# Mutating a minibinder against a Saitozyma ABM domain-containing protein

The binder covered a patch of helices, loops and strand on an ABM domain-containing protein from Saitozyma. This surface mixed exposed nonpolar side chains and glycines with acidic and basic residues, and the 84-residue minibinder met it mainly with a four-stranded sheet.

Target sequence: MPSGFIVFASMRARPGRVRDIIDLLKSVVAASRSEKGTIQYQLAEGIDDPDEIRLWEEYASEEAFLSHKDSQYFQAFADSMGELIVAGSWRSEKYSLVEKI

Starting binder: DPELEALVLRRLPELVAPAADEIRARVGDVRVELVPASVREADGDTYAHVKLRLTHRETGREEVVTALIYVDDDARLLEIQAFL

Backbone model:
Amino acid sequence: MPSGFIVFASMRARPGRVRDIIDLLKSVVAASRSEKGTIQYQLAEGIDDPDEIRLWEEYASEEAFLSHKDSQYFQAFADSMGELIVAGSWRSEKYSLVEKI
Amino acid sequence: DPELEALVLRRLPELVAPAADEIRARVGDVRVELVPASVREADGDTYAHVKLRLTHRETGREEVVTALIYVDDDARLLEIQAFL
């Protein structure tokens, strides 16, 4: 099995809510850096469209990713998102790392 | 809107079924149980905020995911969003 479990996630902020999302996600990012098996967790907003938010994440294994989803920080984020993101805009896609520099 | 909320809660079983189907398409063969639910509104969107307990059939592993089930004024399904 290749090492590295990659997650790309995206969402669109509801009008006026992008800062609220970024603040919540900064807490998730901060917590994830101390979680065993998290290799990378990056948060970005669009340059041309700042309401478009992207996450890209790398974990040592799928188990590490699933443990992150069980965390109180991720669950708190998920519990708030109906109020913060455009309906239906959350996407999360999983990949196996094939090649790393 | 208490009348829409009551209708959404009454229709939850039929709303959860397609949410479970979308979850299985993304994560595989799981048994899906509805746990707590509430009806919420944001920017004119009405949705059921639900917690779903997933039990992976091959491994027996459990996880709880949040799903949002957006509905129209007749509590009919518009969009499903699961935080997988």

All structures were computed rather than measured, so every effect on binding is a prediction. Each step mutated the parent, meaning the best design up to that point. Mutations always refer to the binder.

## Step 1: H49R+E63W

If tested, H49R+E63W should come out level with the parent. On strand 2, H49 had only grazed target A78 and D79, whereas arginine lay against D79 and hydrogen-bonded to its backbone. On strand 3, tryptophan gave up the salt bridge from E63 to target K69 for a faint touch on target L66 and D70. Gains and losses, including several elsewhere, may have cancelled, and the parent stayed.

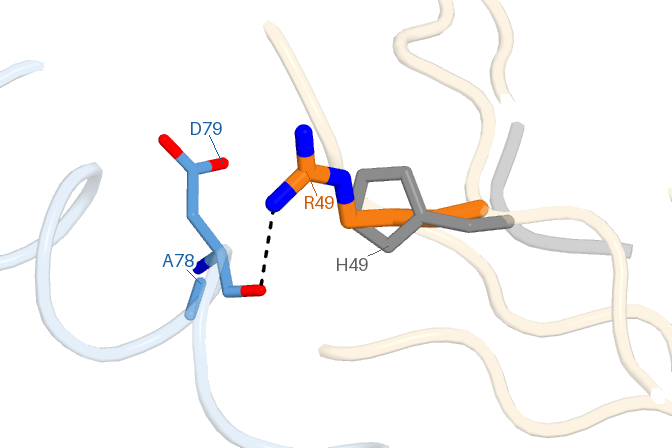
H49R near target A78 and D79, with the old side chain gray, the new one orange and target residues blue. Each close-up shows one of several predicted models, with close polar atoms joined by dashes; some don't hold up in repeat predictions, and the text doesn't count them.

## Step 2: L68F+E79L+F83L

Following L68F+E79L+F83L, the complex showed improved predicted binding. On strand 3, L68 had rested on target G82, and phenylalanine reached target M81 as well. On strand 4, leucine replaced an acid beside target G88 and settled against target A87. In the terminal loop, L83 kept the contacts of F83 with target A78, M81 and W90 but lost I85. The set plausibly fitted this nonpolar patch better, though no single mutation could be credited. It became the parent.

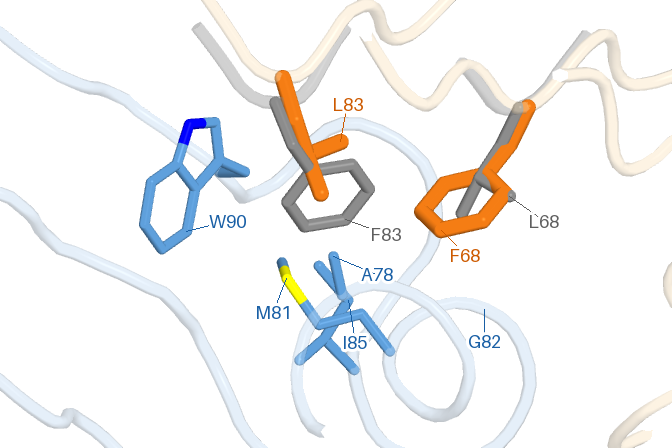
F83L and L68F beside target A78, M81, G82, I85 and W90.

## Step 3: D43S+Q81F

The D43S+Q81F change seemed to hurt predicted binding badly. The variant could not be placed reliably on the target, so its contacts were unknown. In the parent, loop residue D43 only brushed target R14 and P15, while Q81 on strand 4 hydrogen-bonded to the backbone of target S89 and W90. Phenylalanine cannot make those bonds, making it the likelier cause. The pair was dropped.

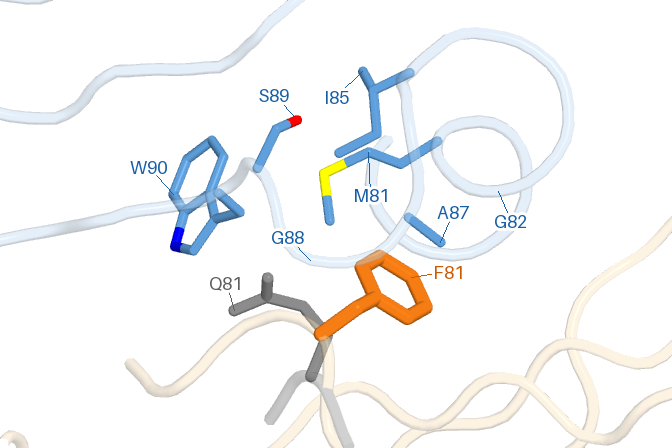
Q81F near target G88, S89 and W90.

## Step 4: K51R+F68N+L83Y

K51R+F68N+L83Y was expected to fall behind the parent. On strand 2, arginine kept the salt bridge from K51 to target D79 but lost the hydrogen bond to target Q75. The small, polar N68 scarcely reached target M81 and G82, and Y83 held target M81 and W90 without A78. Thinner nonpolar coverage probably contributed, and the set was discarded.

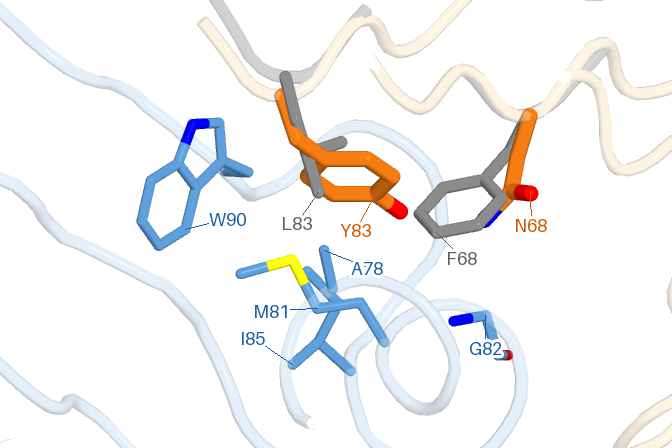
L83Y and F68N with target A78, M81, G82 and W90.

## Step 5: R26L+K51Q+L79I

Following R26L+K51Q+L79I, predicted binding was severely impaired, and no trustworthy complex emerged. In the parent, R26 on helix 1 bonded to the backbone of target S92 while sitting near the like-charged target K94. Binder K51 held target Q75 and D79, and binder L79 lay against target A87. Glutamine cannot form lysine's salt bridge, but the blame could not be apportioned. None was kept.

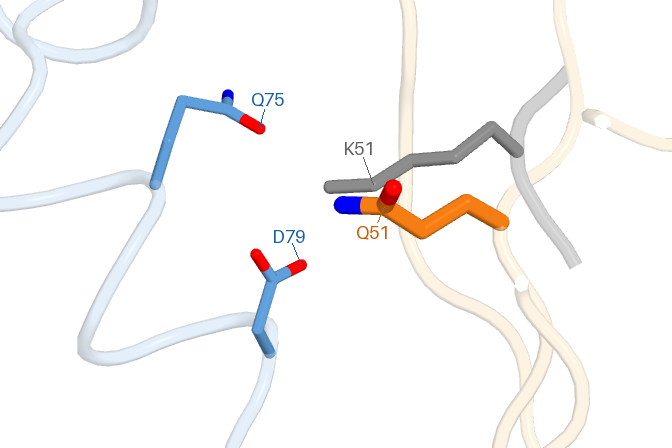
K51Q near target Q75 and D79, with the variant overlaid on the parent's pose.

## Step 6: F68A+L79E+L83F

The F68A+L79E+L83F change appeared to weaken modelled binding. Alanine lost target M81 and hardly met G82. Binder E79 moved from target A87 back to G88, and F83 touched target M81 and W90 but not A78. This reverted two mutations from step 2 and removed most of the side chain at the third site, consistent with the value of covering that patch. The parent stayed.

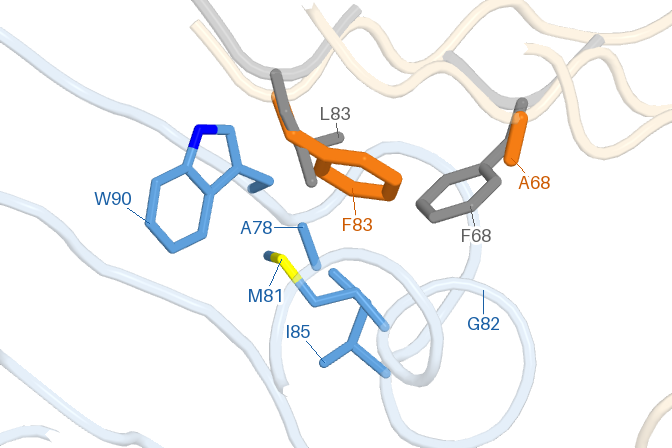
L83F and F68A beside target A78, M81, G82 and W90.

## Step 7: A42R+K51E

In a test, A42R+K51E should trail the parent. On strand 1, R42 preserved alanine's backbone hydrogen bond to target R14 and its packing with target R14 and E83, but brought positive charge near target R17. E51 replaced the bonds to target Q75 and D79 with an acid facing D79. Repulsion at either site could explain the loss, and both mutations were dropped.

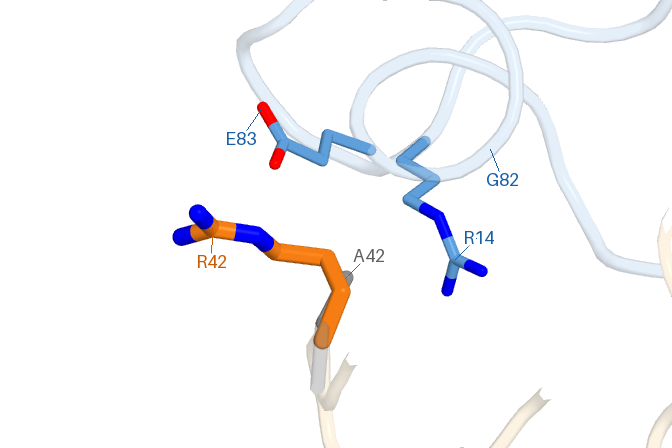
A42R near target R14, G82 and E83.

## Step 8: L79R+A82F+L83F

With L79R+A82F+L83F, the complex showed impaired predicted binding. Arginine loosened the leucine's contact with target A87. On strand 4, F82 skimmed target W90 just as alanine had, and F83 touched the same residues as L83. The extra bulk bought no new contact, while binder A42 lost its packing and binder Y47 lost its bond to the backbone of target E83. The set was discarded.

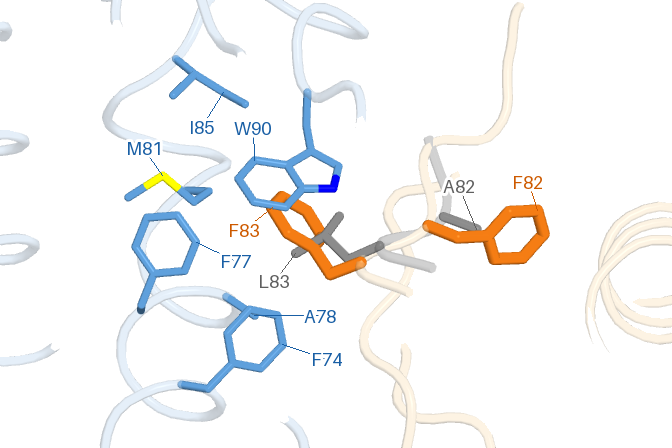
L83F and A82F near target A78, M81 and W90.

## Step 9: E63Y+Y70W+Q81E

The E63Y+Y70W+Q81E change seemed to do nothing for predicted binding. Y63 forfeited the salt bridge to target K69, while W70 on strand 3 extended tyrosine's contact with target A87 to G82. E81 still hydrogen-bonded to the target backbone at S89 and W90 and added G88, suggesting that a polar group of glutamine's size suited this site. The parent was retained.

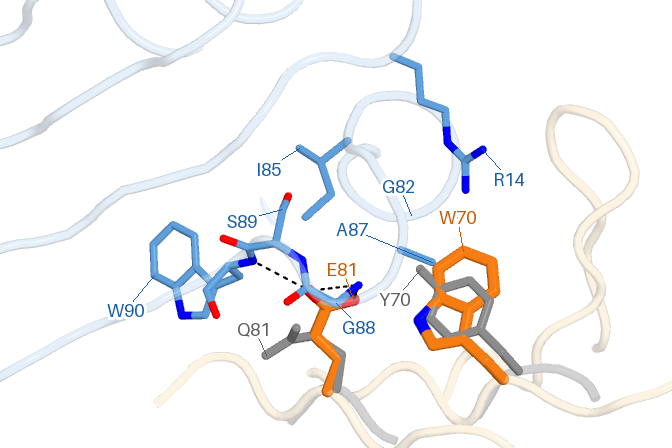
Q81E and Y70W beside target G82, A87, G88, S89 and W90.

## Step 10: A42E+Y70R

A42E+Y70R was predicted to finish far behind the parent, with no dependable binding position. Binder A42 had fitted against target R14 and E83, and binder Y70 against target A87. Glutamate might have been repelled by that E83, and arginine might have covered A87 poorly, but neither idea could be checked. The pair was dropped.

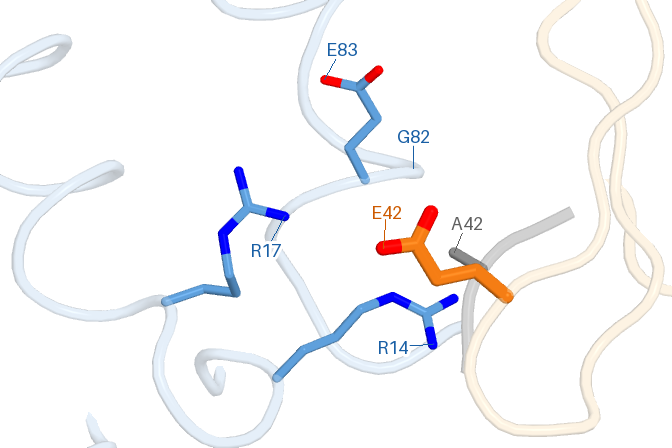
A42E near target R14, R17 and E83.

## Step 11: P36S+E62R

Following P36S+E62R, modelled binding improved. Neither position 36 on strand 1 nor position 62 on strand 3 made lasting contact with the target, before or after, so the contacts did not explain the gain. Proline lacks the backbone NH used in strand pairing, and replacing it may have steadied the sheet. Both mutations were carried forward.

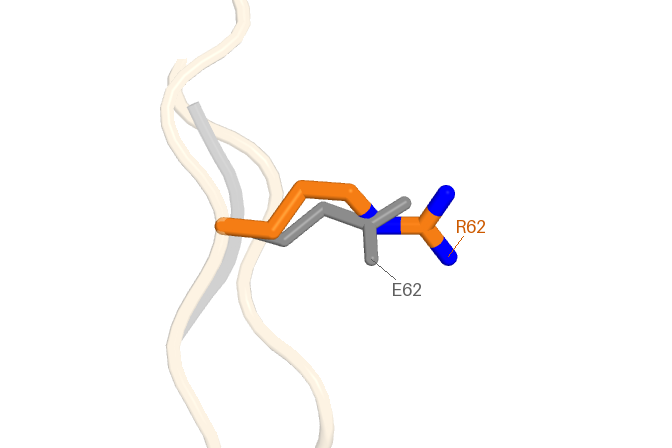
E62R, with no target residue close enough to be drawn.

## Step 12: R40D+K51L

The R40D+K51L change seemed to hurt predicted affinity. R40 on strand 1 had hydrogen-bonded to the backbone of target D79, and K51 had engaged that residue's charge as well as target Q75. Neither replacement held on to the target, and binder L79 also slipped off target A87. Losing the polar partners of an exposed acid probably mattered. The parent stayed.

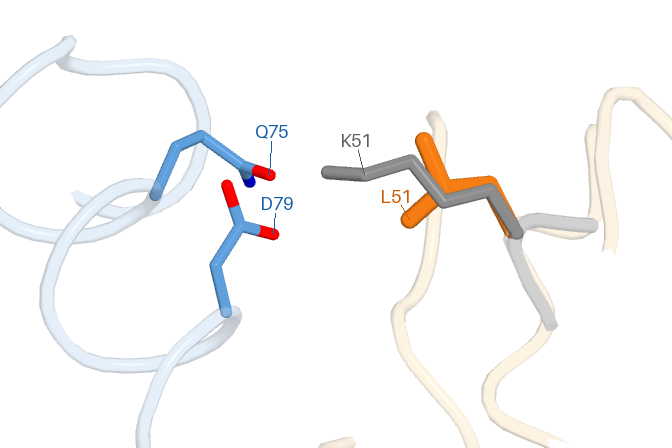
K51L near target Q75 and D79.

## Step 13: A42M+L83F+L84F

If tested, A42M+L83F+L84F should come out far behind the parent. M42 still lay against target R14 and E83 but lost the backbone hydrogen bond to R14. F83 kept leucine's partners, while the terminal F84 lost a backbone bond to target K94 and made only glancing contacts. Binder Y47 also released the backbone of target E83. Larger side chains may have pushed the backbones apart, and the set was discarded.

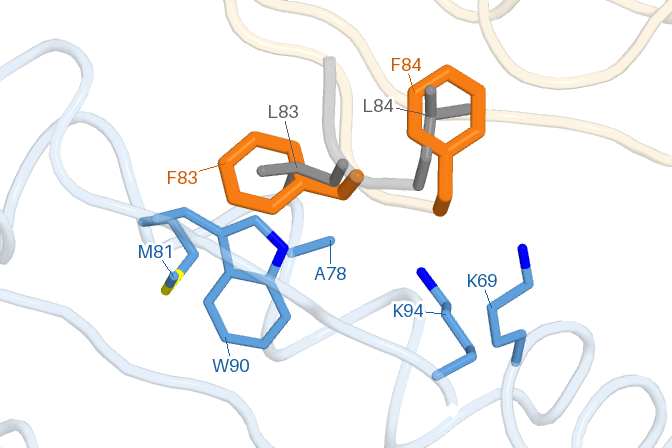
L83F and L84F with target K69, A78, M81, W90 and K94.

## Step 14: D45N+L83F

After D45N+L83F, the complex showed sharply impaired predicted binding. On strand 2, asparagine reduced the salt bridge from D45 to target R14 to a hydrogen bond. Binder A42 lost its hold on R14, and Y47 lost its bond to target E83, although binder D43 gained a salt bridge to R14. Since F83 kept leucine's contacts, the missing charge at 45 was the more visible suspect. Neither mutation was kept.

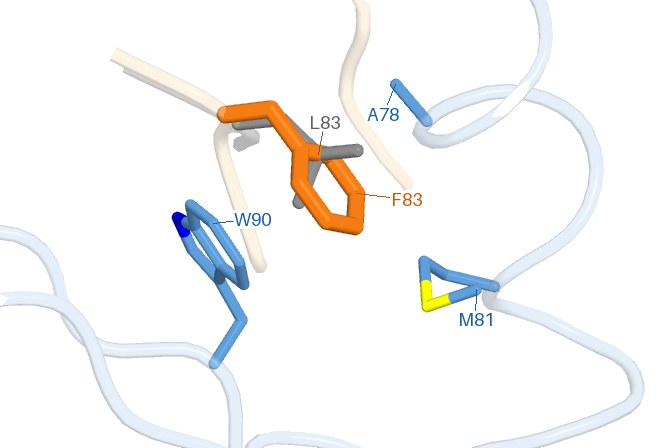
L83F against target A78, M81 and W90.

## Step 15: A42W+D45Y

The A42W+D45Y change appeared to do heavy damage to modelled binding. Both rings lay against target R14, but the backbone hydrogen bond from position 42 and the salt bridge from 45 were gone, as was the bond from Y47 to target E83. Aromatic packing apparently could not replace this polar network. The pair was dropped.

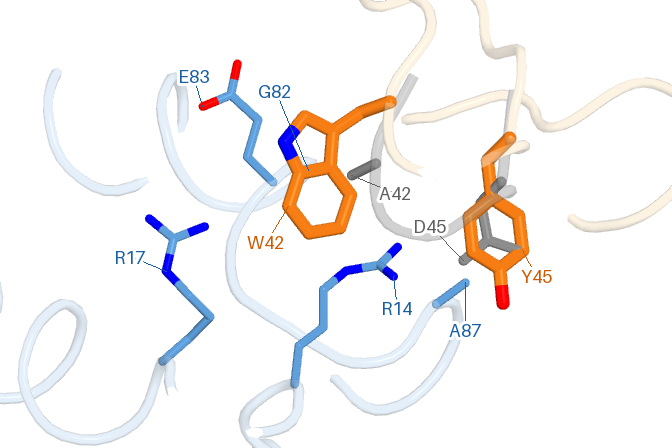
A42W and D45Y around target R14, R17 and E83.

## Step 16: R26E+L83M

R26E+L83M was expected to come out ahead of the parent. Glutamate turned the like-charge encounter with target K94 into a salt bridge. The flexible M83 kept leucine's contacts with target A78, M81 and W90, and binder T66 gained a hydrogen bond to target D79. The charge reversal offered the clearest explanation, though it was not tried alone. This variant became the parent.

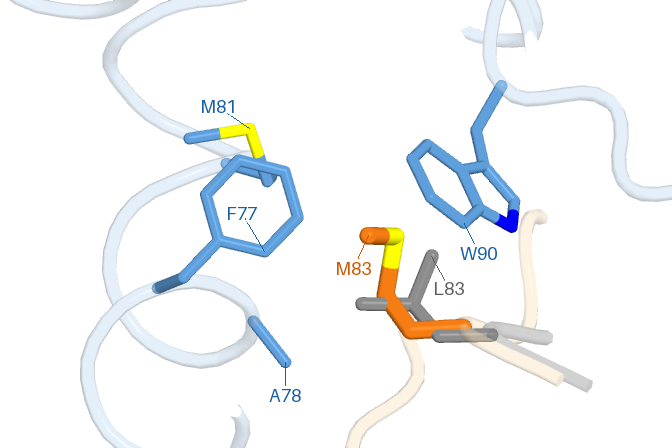
L83M beside target F77, A78, M81 and W90.

## Step 17: F68L+Y70E

Following F68L+Y70E, predicted binding was impaired. L68 still touched target M81 and G82, and E70 still touched target A87. Elsewhere, binder V64 lost its backbone bond to target Q75 and T66 lost its packing with target A78, while R40 and D43 gained polar contacts. The rings may have helped seat strand 3, but the direct contacts explained little. The parent stayed.

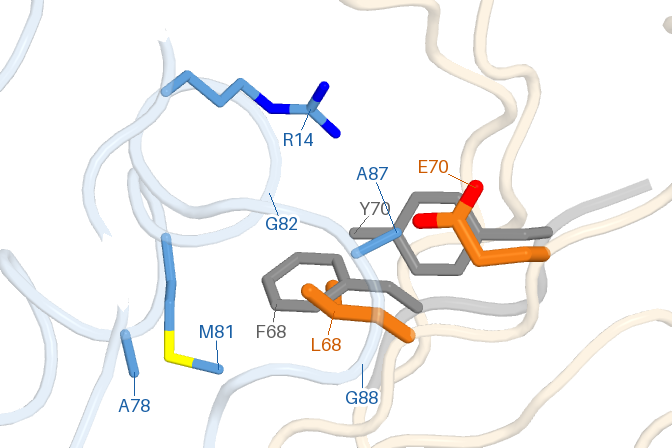
F68L and Y70E near target M81, G82 and A87.

## Step 18: R61K+L84A

The R61K+L84A change seemed to hurt computed binding. On strand 3, R61 had rested against target L66, which lysine hardly reached. Alanine lost the backbone hydrogen bond from L84 to target S92, perhaps because leucine had helped position the end of the chain. Both mutations were dropped.

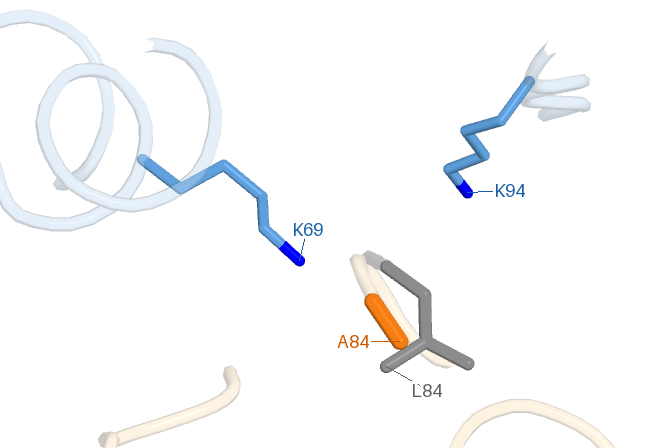
L84A near target K69 and K94.

## Step 19: E26Q+Y70L

If tested, E26Q+Y70L should fall short of the parent. Neutral Q26 lost the salt bridge to target K94, and L70 only grazed target A87. The result fitted a preference for an acid at 26 and a large ring at 70, without separating the two. The parent was retained.

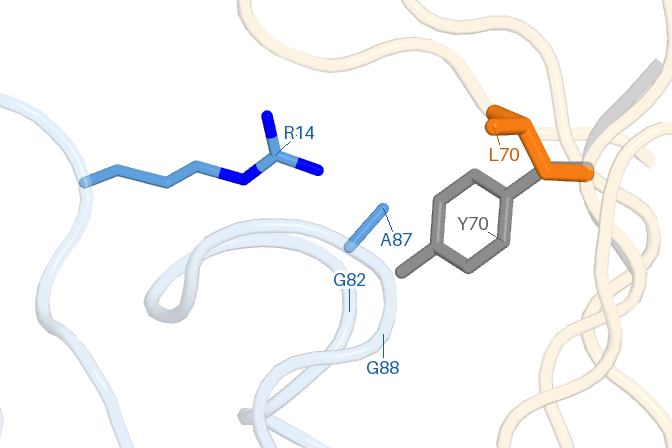
Y70L near target G82, A87 and G88.

## The resulting design

The best design came from step 16 and carried R26E+P36S+E62R+L68F+E79L+F83M relative to the start. It was predicted to bind far better than the starting binder, with a confidently modelled interface.

Final binder: DPELEALVLRRLPELVAPAADEIRAEVGDVRVELVSASVREADGDTYAHVKLRLTHRETGRREVVTAFIYVDDDARLLLIQAML

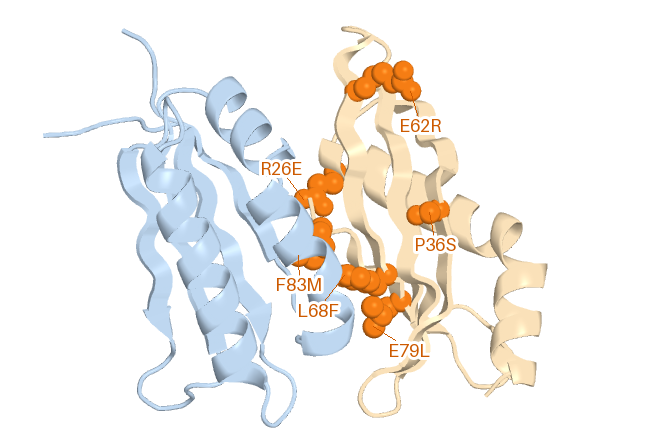
The whole final complex, with the target pale blue, the binder pale orange and side chains that differ from the start as orange spheres.

## What the target wants from a binder

The predictions favor nonpolar coverage of target A78, M81, G82, A87 and W90. On the binder, that meant phenylalanine at 68, tyrosine or tryptophan at 70, leucine at 79, and methionine or leucine at 83. Every variant that put a ring back at 83 fared worse, though always alongside other mutations.

Around this patch, the predictions favor matched charges: binder E26 opposite target K94, D45 opposite target R14, and K51 opposite target D79 and Q75. The salt bridge from binder E63 to target K69 appeared more negotiable.

Backbone hydrogen bonds completed the modelled interface. They called for a small residue at binder 42 beside target R14, Y47 reaching target E83, and glutamine or glutamate at 81 for target S89 and W90. Binder V64, T66, R61 and L84 supplied further contacts worth preserving.

The predictions argue against enlarging position 42, removing the charge at 45, replacing K51, shrinking the rings at 68 and 70, or putting a ring at 81. Because mutations always came in groups, these preferences are inferences, firmest where several steps agreed.